Interviewer: The starting design is this nanobody: QVQLVESGGALVQPGGSLRLSCAASGFTDPGLASRWYRQAPGKEREWVAGILEINGRTKYEDSVKGRFTISRDDARNTVYLQMNSLKPEDTAVYYCAKVVLKPTGKLYEYWGQGTQVTVSS

Its target is a winged helix DNA-binding domain-containing protein from Pseudomonadota: MDEIIHQSLRLKIMATLAATPDEAVEFKRLRSVTQATDGNLGRQLQTLAEAGYIELIKDYANNRPRTRALLTPKGAKAFADHVAYLDALLRP

In silico complex, binder last:
Amino acid sequence: MDEIIHQSLRLKIMATLAATPDEAVEFKRLRSVTQATDGNLGRQLQTLAEAGYIELIKDYANNRPRTRALLTPKGAKAFADHVAYLDALLRP
Amino acid sequence: QVQLVESGGALVQPGGSLRLSCAASGFTDPGLASRWYRQAPGKEREWVAGILEINGRTKYEDSVKGRFTISRDDARNTVYLQMNSLKPEDTAVYYCAKVVLKPTGKLYEYWGQGTQVTVSS
Repeated sequence: MDEIIHQSLRLKIMATLAATPDEAVEFKRLRSVTQATDGNLGRQLQTLAEAGYIELIKDYANNRPRTRALLTPKGAKAFADHVAYLDALLRP
Repeated sequence: QVQLVESGGALVQPGGSLRLSCAASGFTDPGLASRWYRQAPGKEREWVAGILEINGRTKYEDSVKGRFTISRDDARNTVYLQMNSLKPEDTAVYYCAKVVLKPTGKLYEYWGQGTQVTVSS
């Protein structure tokens, strides 16, 4: 069991990024999907980045600051492994 | 308030088909899996089928395999059980359940109230 991924908000973040693995996803899109507060979302993204599971990309779009998250190859493998662990939930 | 509501239970003849629905509402925790159980009169509740919400992988109890199909519609937060080639032995109250990941990291399984399926000549 991957304890970094096995947390409700972090699991939701990883699932969202894994759905579009080659696409960086904006912070505000992640906030909308997860319904997390800015502070909590920011903390969990930092935790995932420190584990090497995502890359945080800070740049500008239309002269406004933008933060995006991108699944790394390490994160993609870790998430796939964690999903295989969850397979046991199919039956009690 | 979280809620699971089953529907679609009915009286059918042997060989008939039914589709059960399980509508989920009020859930803020991530769903991991949905399951169907059944309980026949005088018997213990038994697992029938499960589906993993992340990737759609399914498993079935041996006696229903090939006859029953579990599926999920993410947009409607609804899980289905398509039951074909029904037999009198399938008569039971059918319950849906949803496994979620709580903020504490613990798993919790919520249950519906059940819907009656009766297969009789």

How does the binder sit?

Designer: Every structure and effect described here is a computed prediction, plausible but unmeasured. The binder's Leu32, Ala33 and Leu107 surround target Leu89, its Trp47 and Leu52 meet target Leu90, and its Arg35 and Tyr37 rest against target Pro92. Its Pro30 and Leu101 reach the target's N-terminal segment.

Interviewer: The first candidate changes leucine 52 to glutamate, in CDR2, where the leucine touches target Leu86 and Leu90. True or false: it binds less tightly than the start.

Designer: True, far less tightly by prediction. No reliable pose emerges, probably because a charge is costly to bury against leucines.

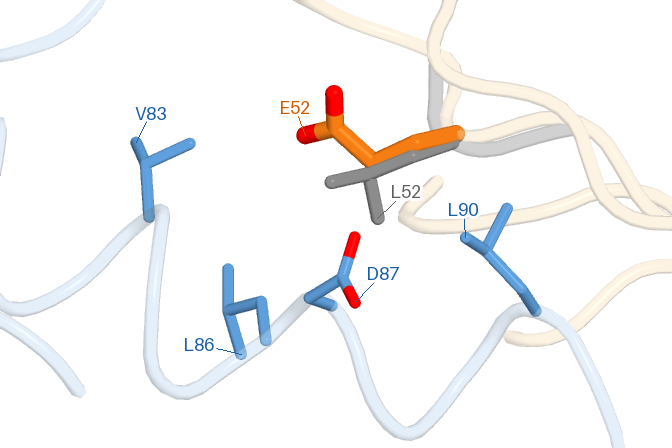
Leucine 52 (gray) to glutamate (orange), overlaid on the earlier pose, with target Leu86, Asp87 and Leu90 (blue). The close-ups each come from a single predicted structure, whose polar contacts are dashed; the text follows the consensus of the predictions, so the two can differ.

Interviewer: CDR1's Pro30 touches target Ser8, and CDR3's Leu107 touches target Leu89. How do proline 30 to asparagine and leucine 107 to glutamate together change affinity?

Designer: They are predicted to raise it, making this the running best. The asparagine hydrogen-bonds to target Ser8's backbone, while the glutamate keeps target Leu89 and bonds to His6 and Tyr85. Either replacement could supply the gain.

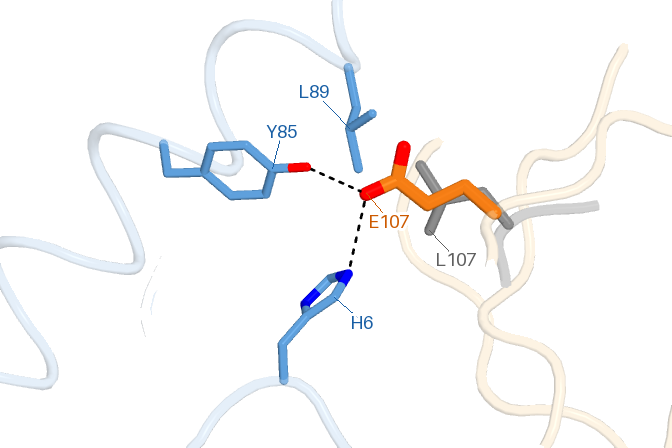
Leucine 107 to glutamate, with target His6, Tyr85 and Leu89.

Interviewer: CDR3's Thr104 has no lasting target contact. Does threonine 104 to serine leave binding intact?

Designer: Yes, predicted binding is essentially untouched, presumably because serine makes no lasting contact either. Threonine stays.

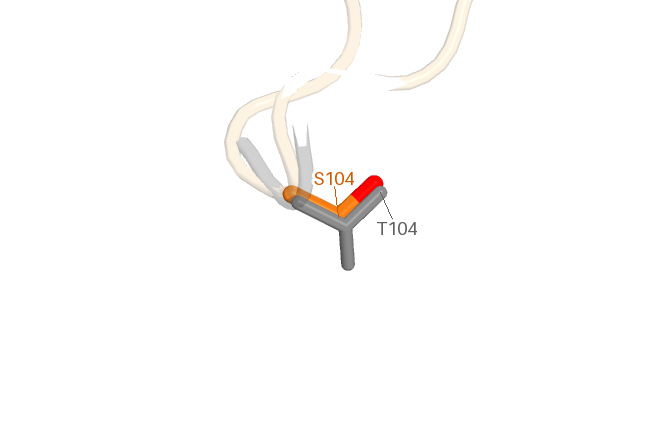
Threonine 104 to serine, with no target residue near enough to show.

Interviewer: Does glutamate 107 to glycine, at the contact with target His6, Tyr85 and Leu89, improve recognition?

Designer: No, predicted recognition worsens greatly, with no dependable pose. Glycine cannot make those side-chain bonds and may loosen the loop.

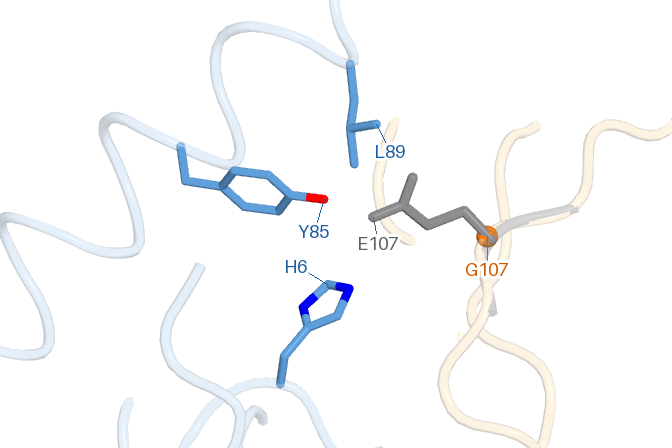
Glutamate 107 to glycine, overlaid on the earlier pose, with target His6, Tyr85 and Leu89.

Interviewer: CDR3's Leu101 lies against target His6 and Gln7. True or false: leucine 101 to valine would boost affinity.

Designer: False; computed affinity goes down. Valine touches target His6 and Ser8 but loses Gln7, perhaps for lack of reach.

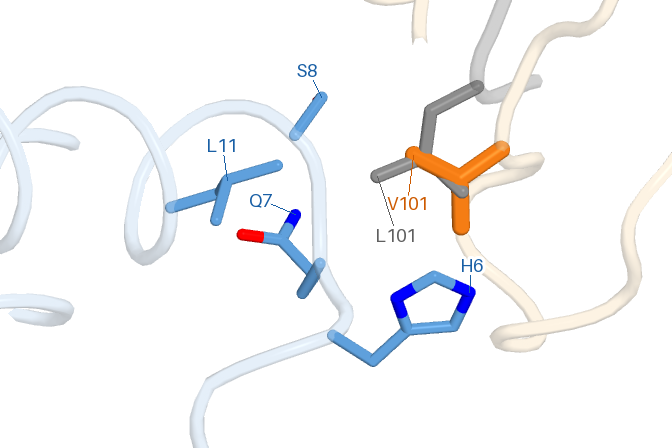
Leucine 101 to valine, with target His6, Gln7 and Ser8.

Interviewer: CDR2's Gly50 and Thr58 only graze target Leu90. Would glycine 50 to leucine with threonine 58 to phenylalanine strengthen, weaken or preserve binding?

Designer: Weaken it, by this estimate. Neither larger side chain gains a firm contact, and the binder's Leu32, Ala33 and Arg35 lose their links to target Leu89. Added bulk may displace CDR1.

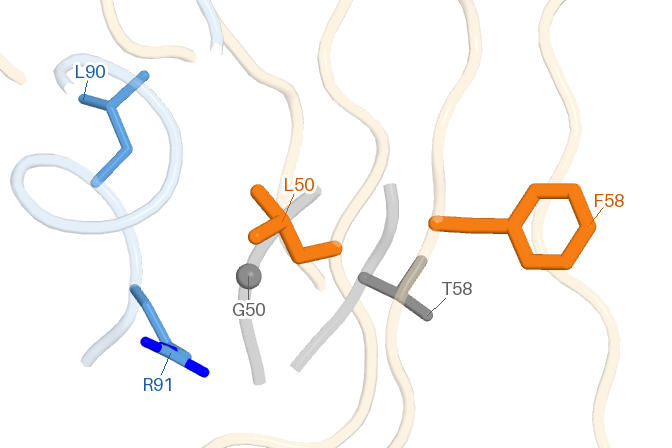
Glycine 50 to leucine and threonine 58 to phenylalanine, with target Leu90 and Arg91.

Interviewer: Take leucine 52 to isoleucine, at target Leu86 and Leu90, with glutamate 107 to methionine, at target His6, Tyr85 and Leu89. True or false: this binds less tightly than the running best.

Designer: True, as modelled. Isoleucine trades target Leu86 for Asp87 and Leu89, while methionine touches target His6 and Leu89 without hydrogen bonds. Either change could be responsible.

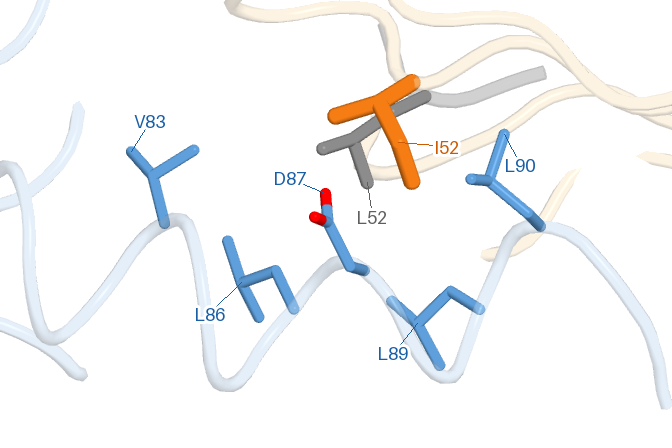
Leucine 52 to isoleucine, with target Leu86, Asp87, Leu89 and Leu90.

Interviewer: CDR1's Ala33 touches target Leu89. How does alanine 33 to glycine change affinity?

Designer: It is expected to stay about level. That contact disappears, as does a salt bridge from binder Lys59 to target Asp87, so neither seems essential here. Alanine stays.

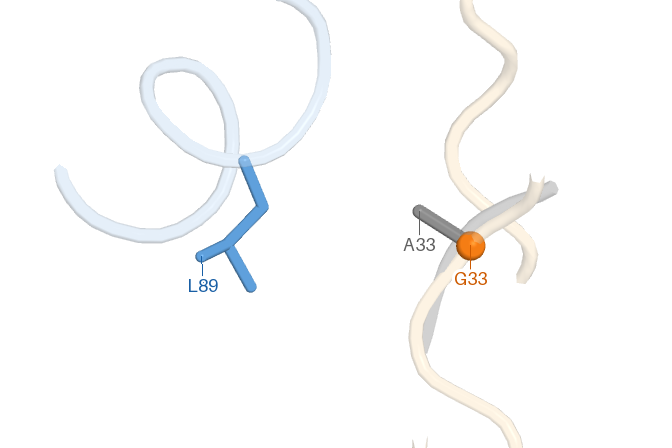
Alanine 33 to glycine, with target Leu89.

Interviewer: Binder Thr104 has no steady partner, while Glu107 bonds to target His6 and Tyr85. Does threonine 104 to aspartate with glutamate 107 to valine leave binding intact?

Designer: No, predicted binding suffers badly. Aspartate finds no partner, valine merely brushes target Tyr85, and binder Leu101 loses target Gln7. The missing hydrogen bonds are a likely cause, though aspartate may contribute.

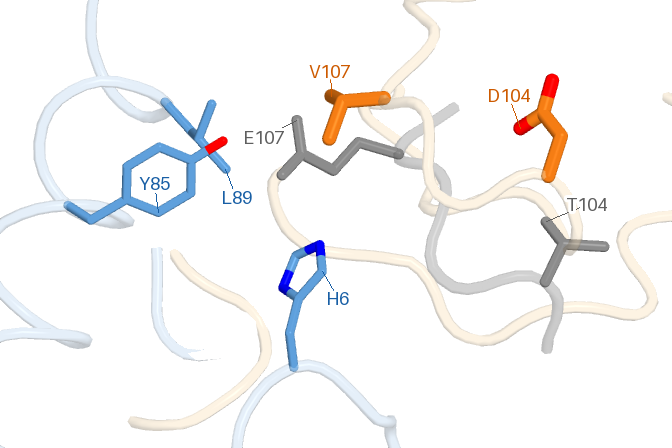
Threonine 104 to aspartate and glutamate 107 to valine, with target His6, Tyr85 and Leu89.

Interviewer: Does leucine 52 to tyrosine, against target Leu86 and Leu90, improve recognition?

Designer: No, modelled recognition worsens sharply. No convincing pose appears, suggesting the ring is too large.

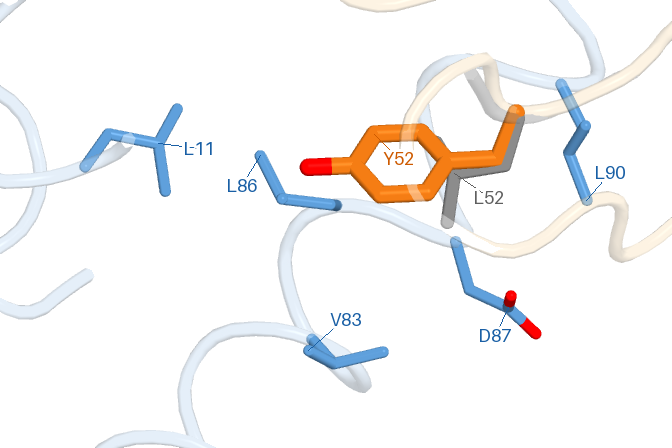
Leucine 52 to tyrosine, overlaid on the earlier pose, with target Leu86, Asp87 and Leu90.

Interviewer: True or false: glutamate 107 to aspartate, at target His6, Tyr85 and Leu89, would boost affinity.

Designer: False; predicted affinity stays level. Aspartate loses target Leu89 but keeps both hydrogen bonds, which suggests they matter more. Glutamate stays.

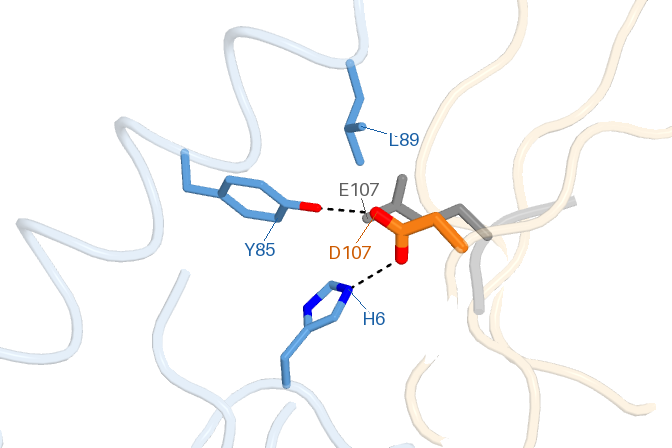
Glutamate 107 to aspartate, with target His6, Tyr85 and Leu89.

Interviewer: What is your estimate for leucine 52 to histidine, at target Leu86 and Leu90, with leucine 101 to tyrosine, at target His6 and Gln7?

Designer: Much weaker predicted binding. Histidine hydrogen-bonds to target Leu86 and Asp87, and tyrosine to target Glu3, but the pose shifts and binder Asn30 loses target Ser8. The new bonds apparently cannot replace the leucines' fit.

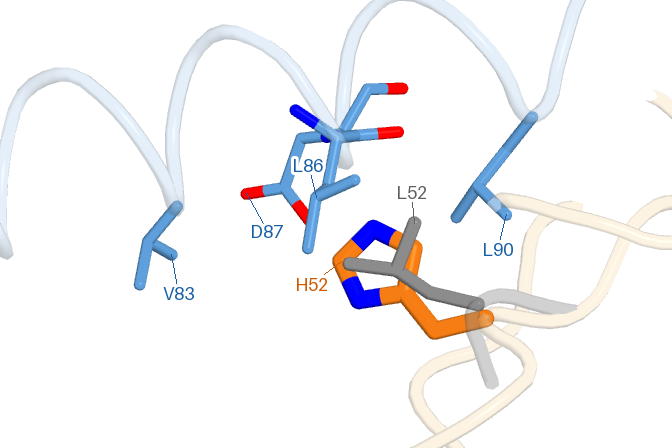
Leucine 52 to histidine, with the old binder overlaid on the new pose, beside target Leu86, Asp87 and Leu90.

Interviewer: CDR2's Ile51 only grazes target Leu90. True or false: isoleucine 51 to arginine gives looser binding than the running best.

Designer: False; it is predicted to bind more tightly and becomes the running best. Arginine also just grazes that leucine, and binder Asn30 loses target Ser8, so the contacts don't explain the gain.

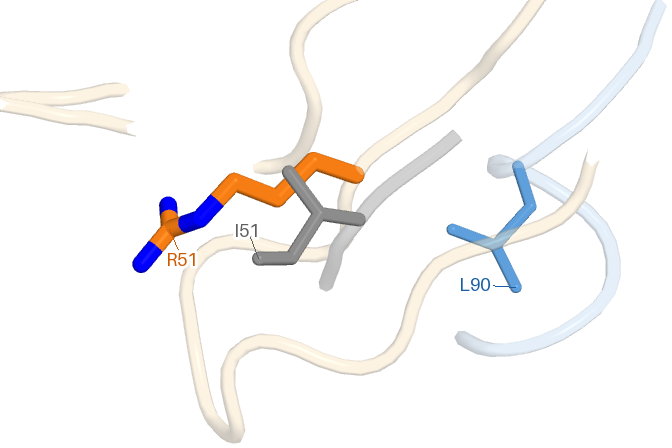
Isoleucine 51 to arginine, with target Leu90.

Interviewer: How does leucine 101 to glutamine, against target His6 and Gln7, change affinity?

Designer: It lowers expected affinity greatly. Glutamine hydrogen-bonds to target His6 but loses Gln7, and binder Glu107 leaves target Leu89. Nonpolar packing may be worth more here.

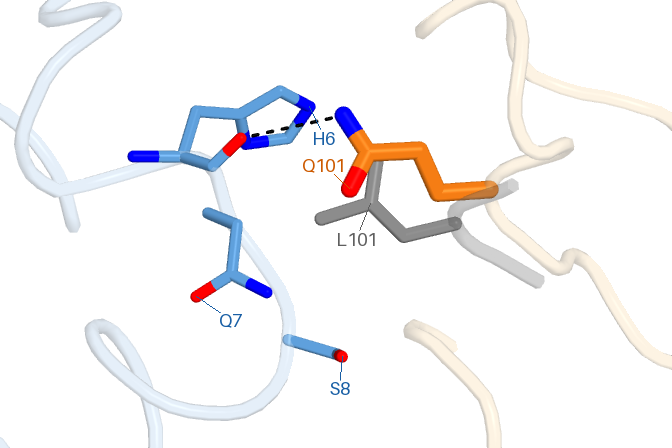
Leucine 101 to glutamine, with target His6, Gln7 and Ser8.

Interviewer: With binder Arg51 in place, Leu52 still touches target Leu86 and Leu90. Does leucine 52 to tyrosine leave binding intact?

Designer: No, computed binding is again severely impaired, with no trustworthy pose. Crowding remains the likely reason.

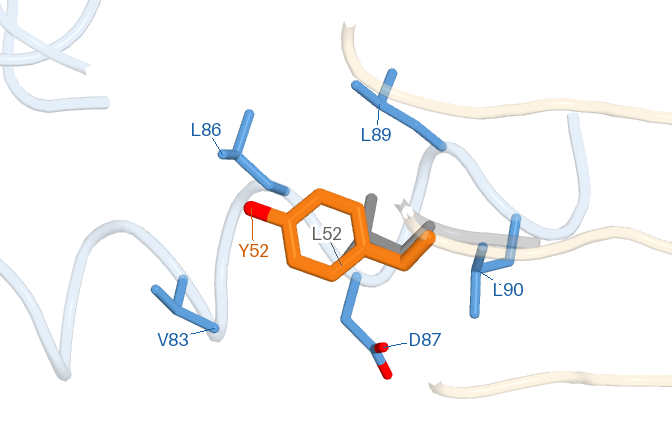
Leucine 52 to tyrosine, with target Leu86, Leu89 and Leu90.

Interviewer: Does leucine 101 to tryptophan, at target His6 and Gln7, improve recognition?

Designer: No, predicted recognition worsens. Tryptophan instead reaches target Met1 and bonds to Glu3. Binder Glu107 loses its bond to target His6, and binder Ile54 leaves target Ala15 and Phe79, so accommodating the ring may disturb other contacts.

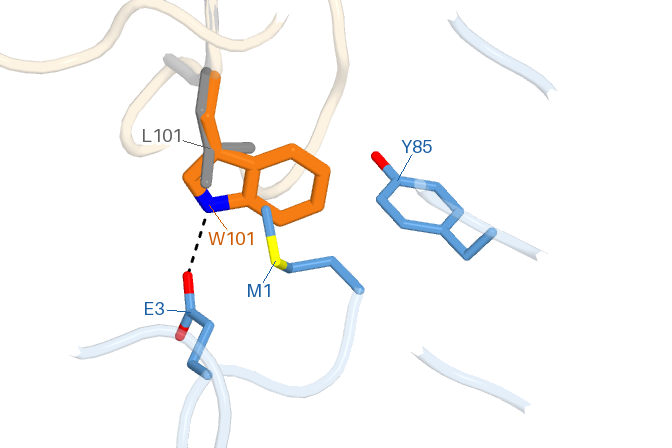
Leucine 101 to tryptophan, with the old binder overlaid on the new pose, beside target Met1, Glu3 and Tyr85.

Interviewer: CDR2's Arg57 touches target Leu90 and forms a salt bridge with target Asp87. True or false: arginine 57 to glutamate would boost affinity.

Designer: True, predicted affinity goes up, giving a new running best. Glutamate keeps target Leu90 but sits near Asp87's like charge, which is normally unfavorable. However, the pose shifts: binder Arg35 bonds to target Ala88's backbone, and binder Leu32 and Leu52 gain target His6 and Leu89, respectively. These gains may outweigh the repulsion and the contacts that binder Ile54 and Leu101 lose.

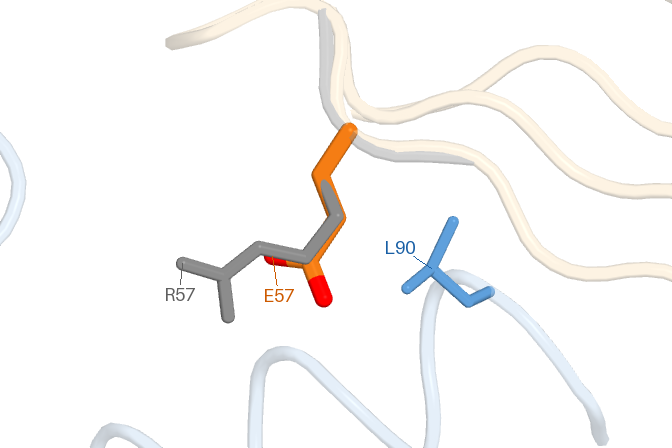
Arginine 57 to glutamate, with the old binder overlaid on the new pose, beside target Leu90.

Interviewer: Which design is best overall?

Designer: The one carrying proline 30 to asparagine, isoleucine 51 to arginine, arginine 57 to glutamate and leucine 107 to glutamate. It has a confidently modelled interface and far better predicted binding than the start: QVQLVESGGALVQPGGSLRLSCAASGFTDNGLASRWYRQAPGKEREWVAGRLEINGETKYEDSVKGRFTISRDDARNTVYLQMNSLKPEDTAVYYCAKVVLKPTGKEYEYWGQGTQVTVSS

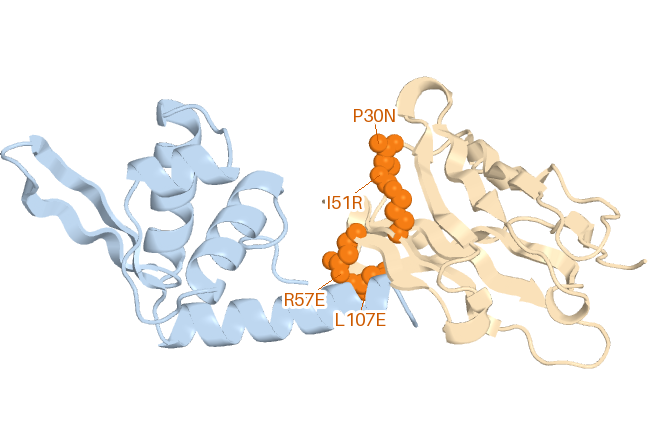
The final complex, with the target pale blue, the binder pale orange and the replaced side chains as orange spheres.

Interviewer: What does this target want from a binder?

Designer: The predictions favor nonpolar packing around target Leu86, Leu89 and Leu90, supplied by binder Leu32, Ala33, Trp47 and Leu52. The binder's Arg35 and Trp47 add hydrogen bonds to the target backbone, and its Ile54 covers target His6 through Ser8 and Leu11.

On the binder, they favor leucine at 52 and 101, and an acidic side chain at 107 that can bond to target Tyr85. Arg51 and Glu57 are also preferred, for less certain reasons, while serine at 104 and glycine at 33 are tolerated. They argue against glutamate or rings at 52, shorter, polar or aromatic replacements at 101, losing the acid at 107, and adding bulk at 50 and 58 together.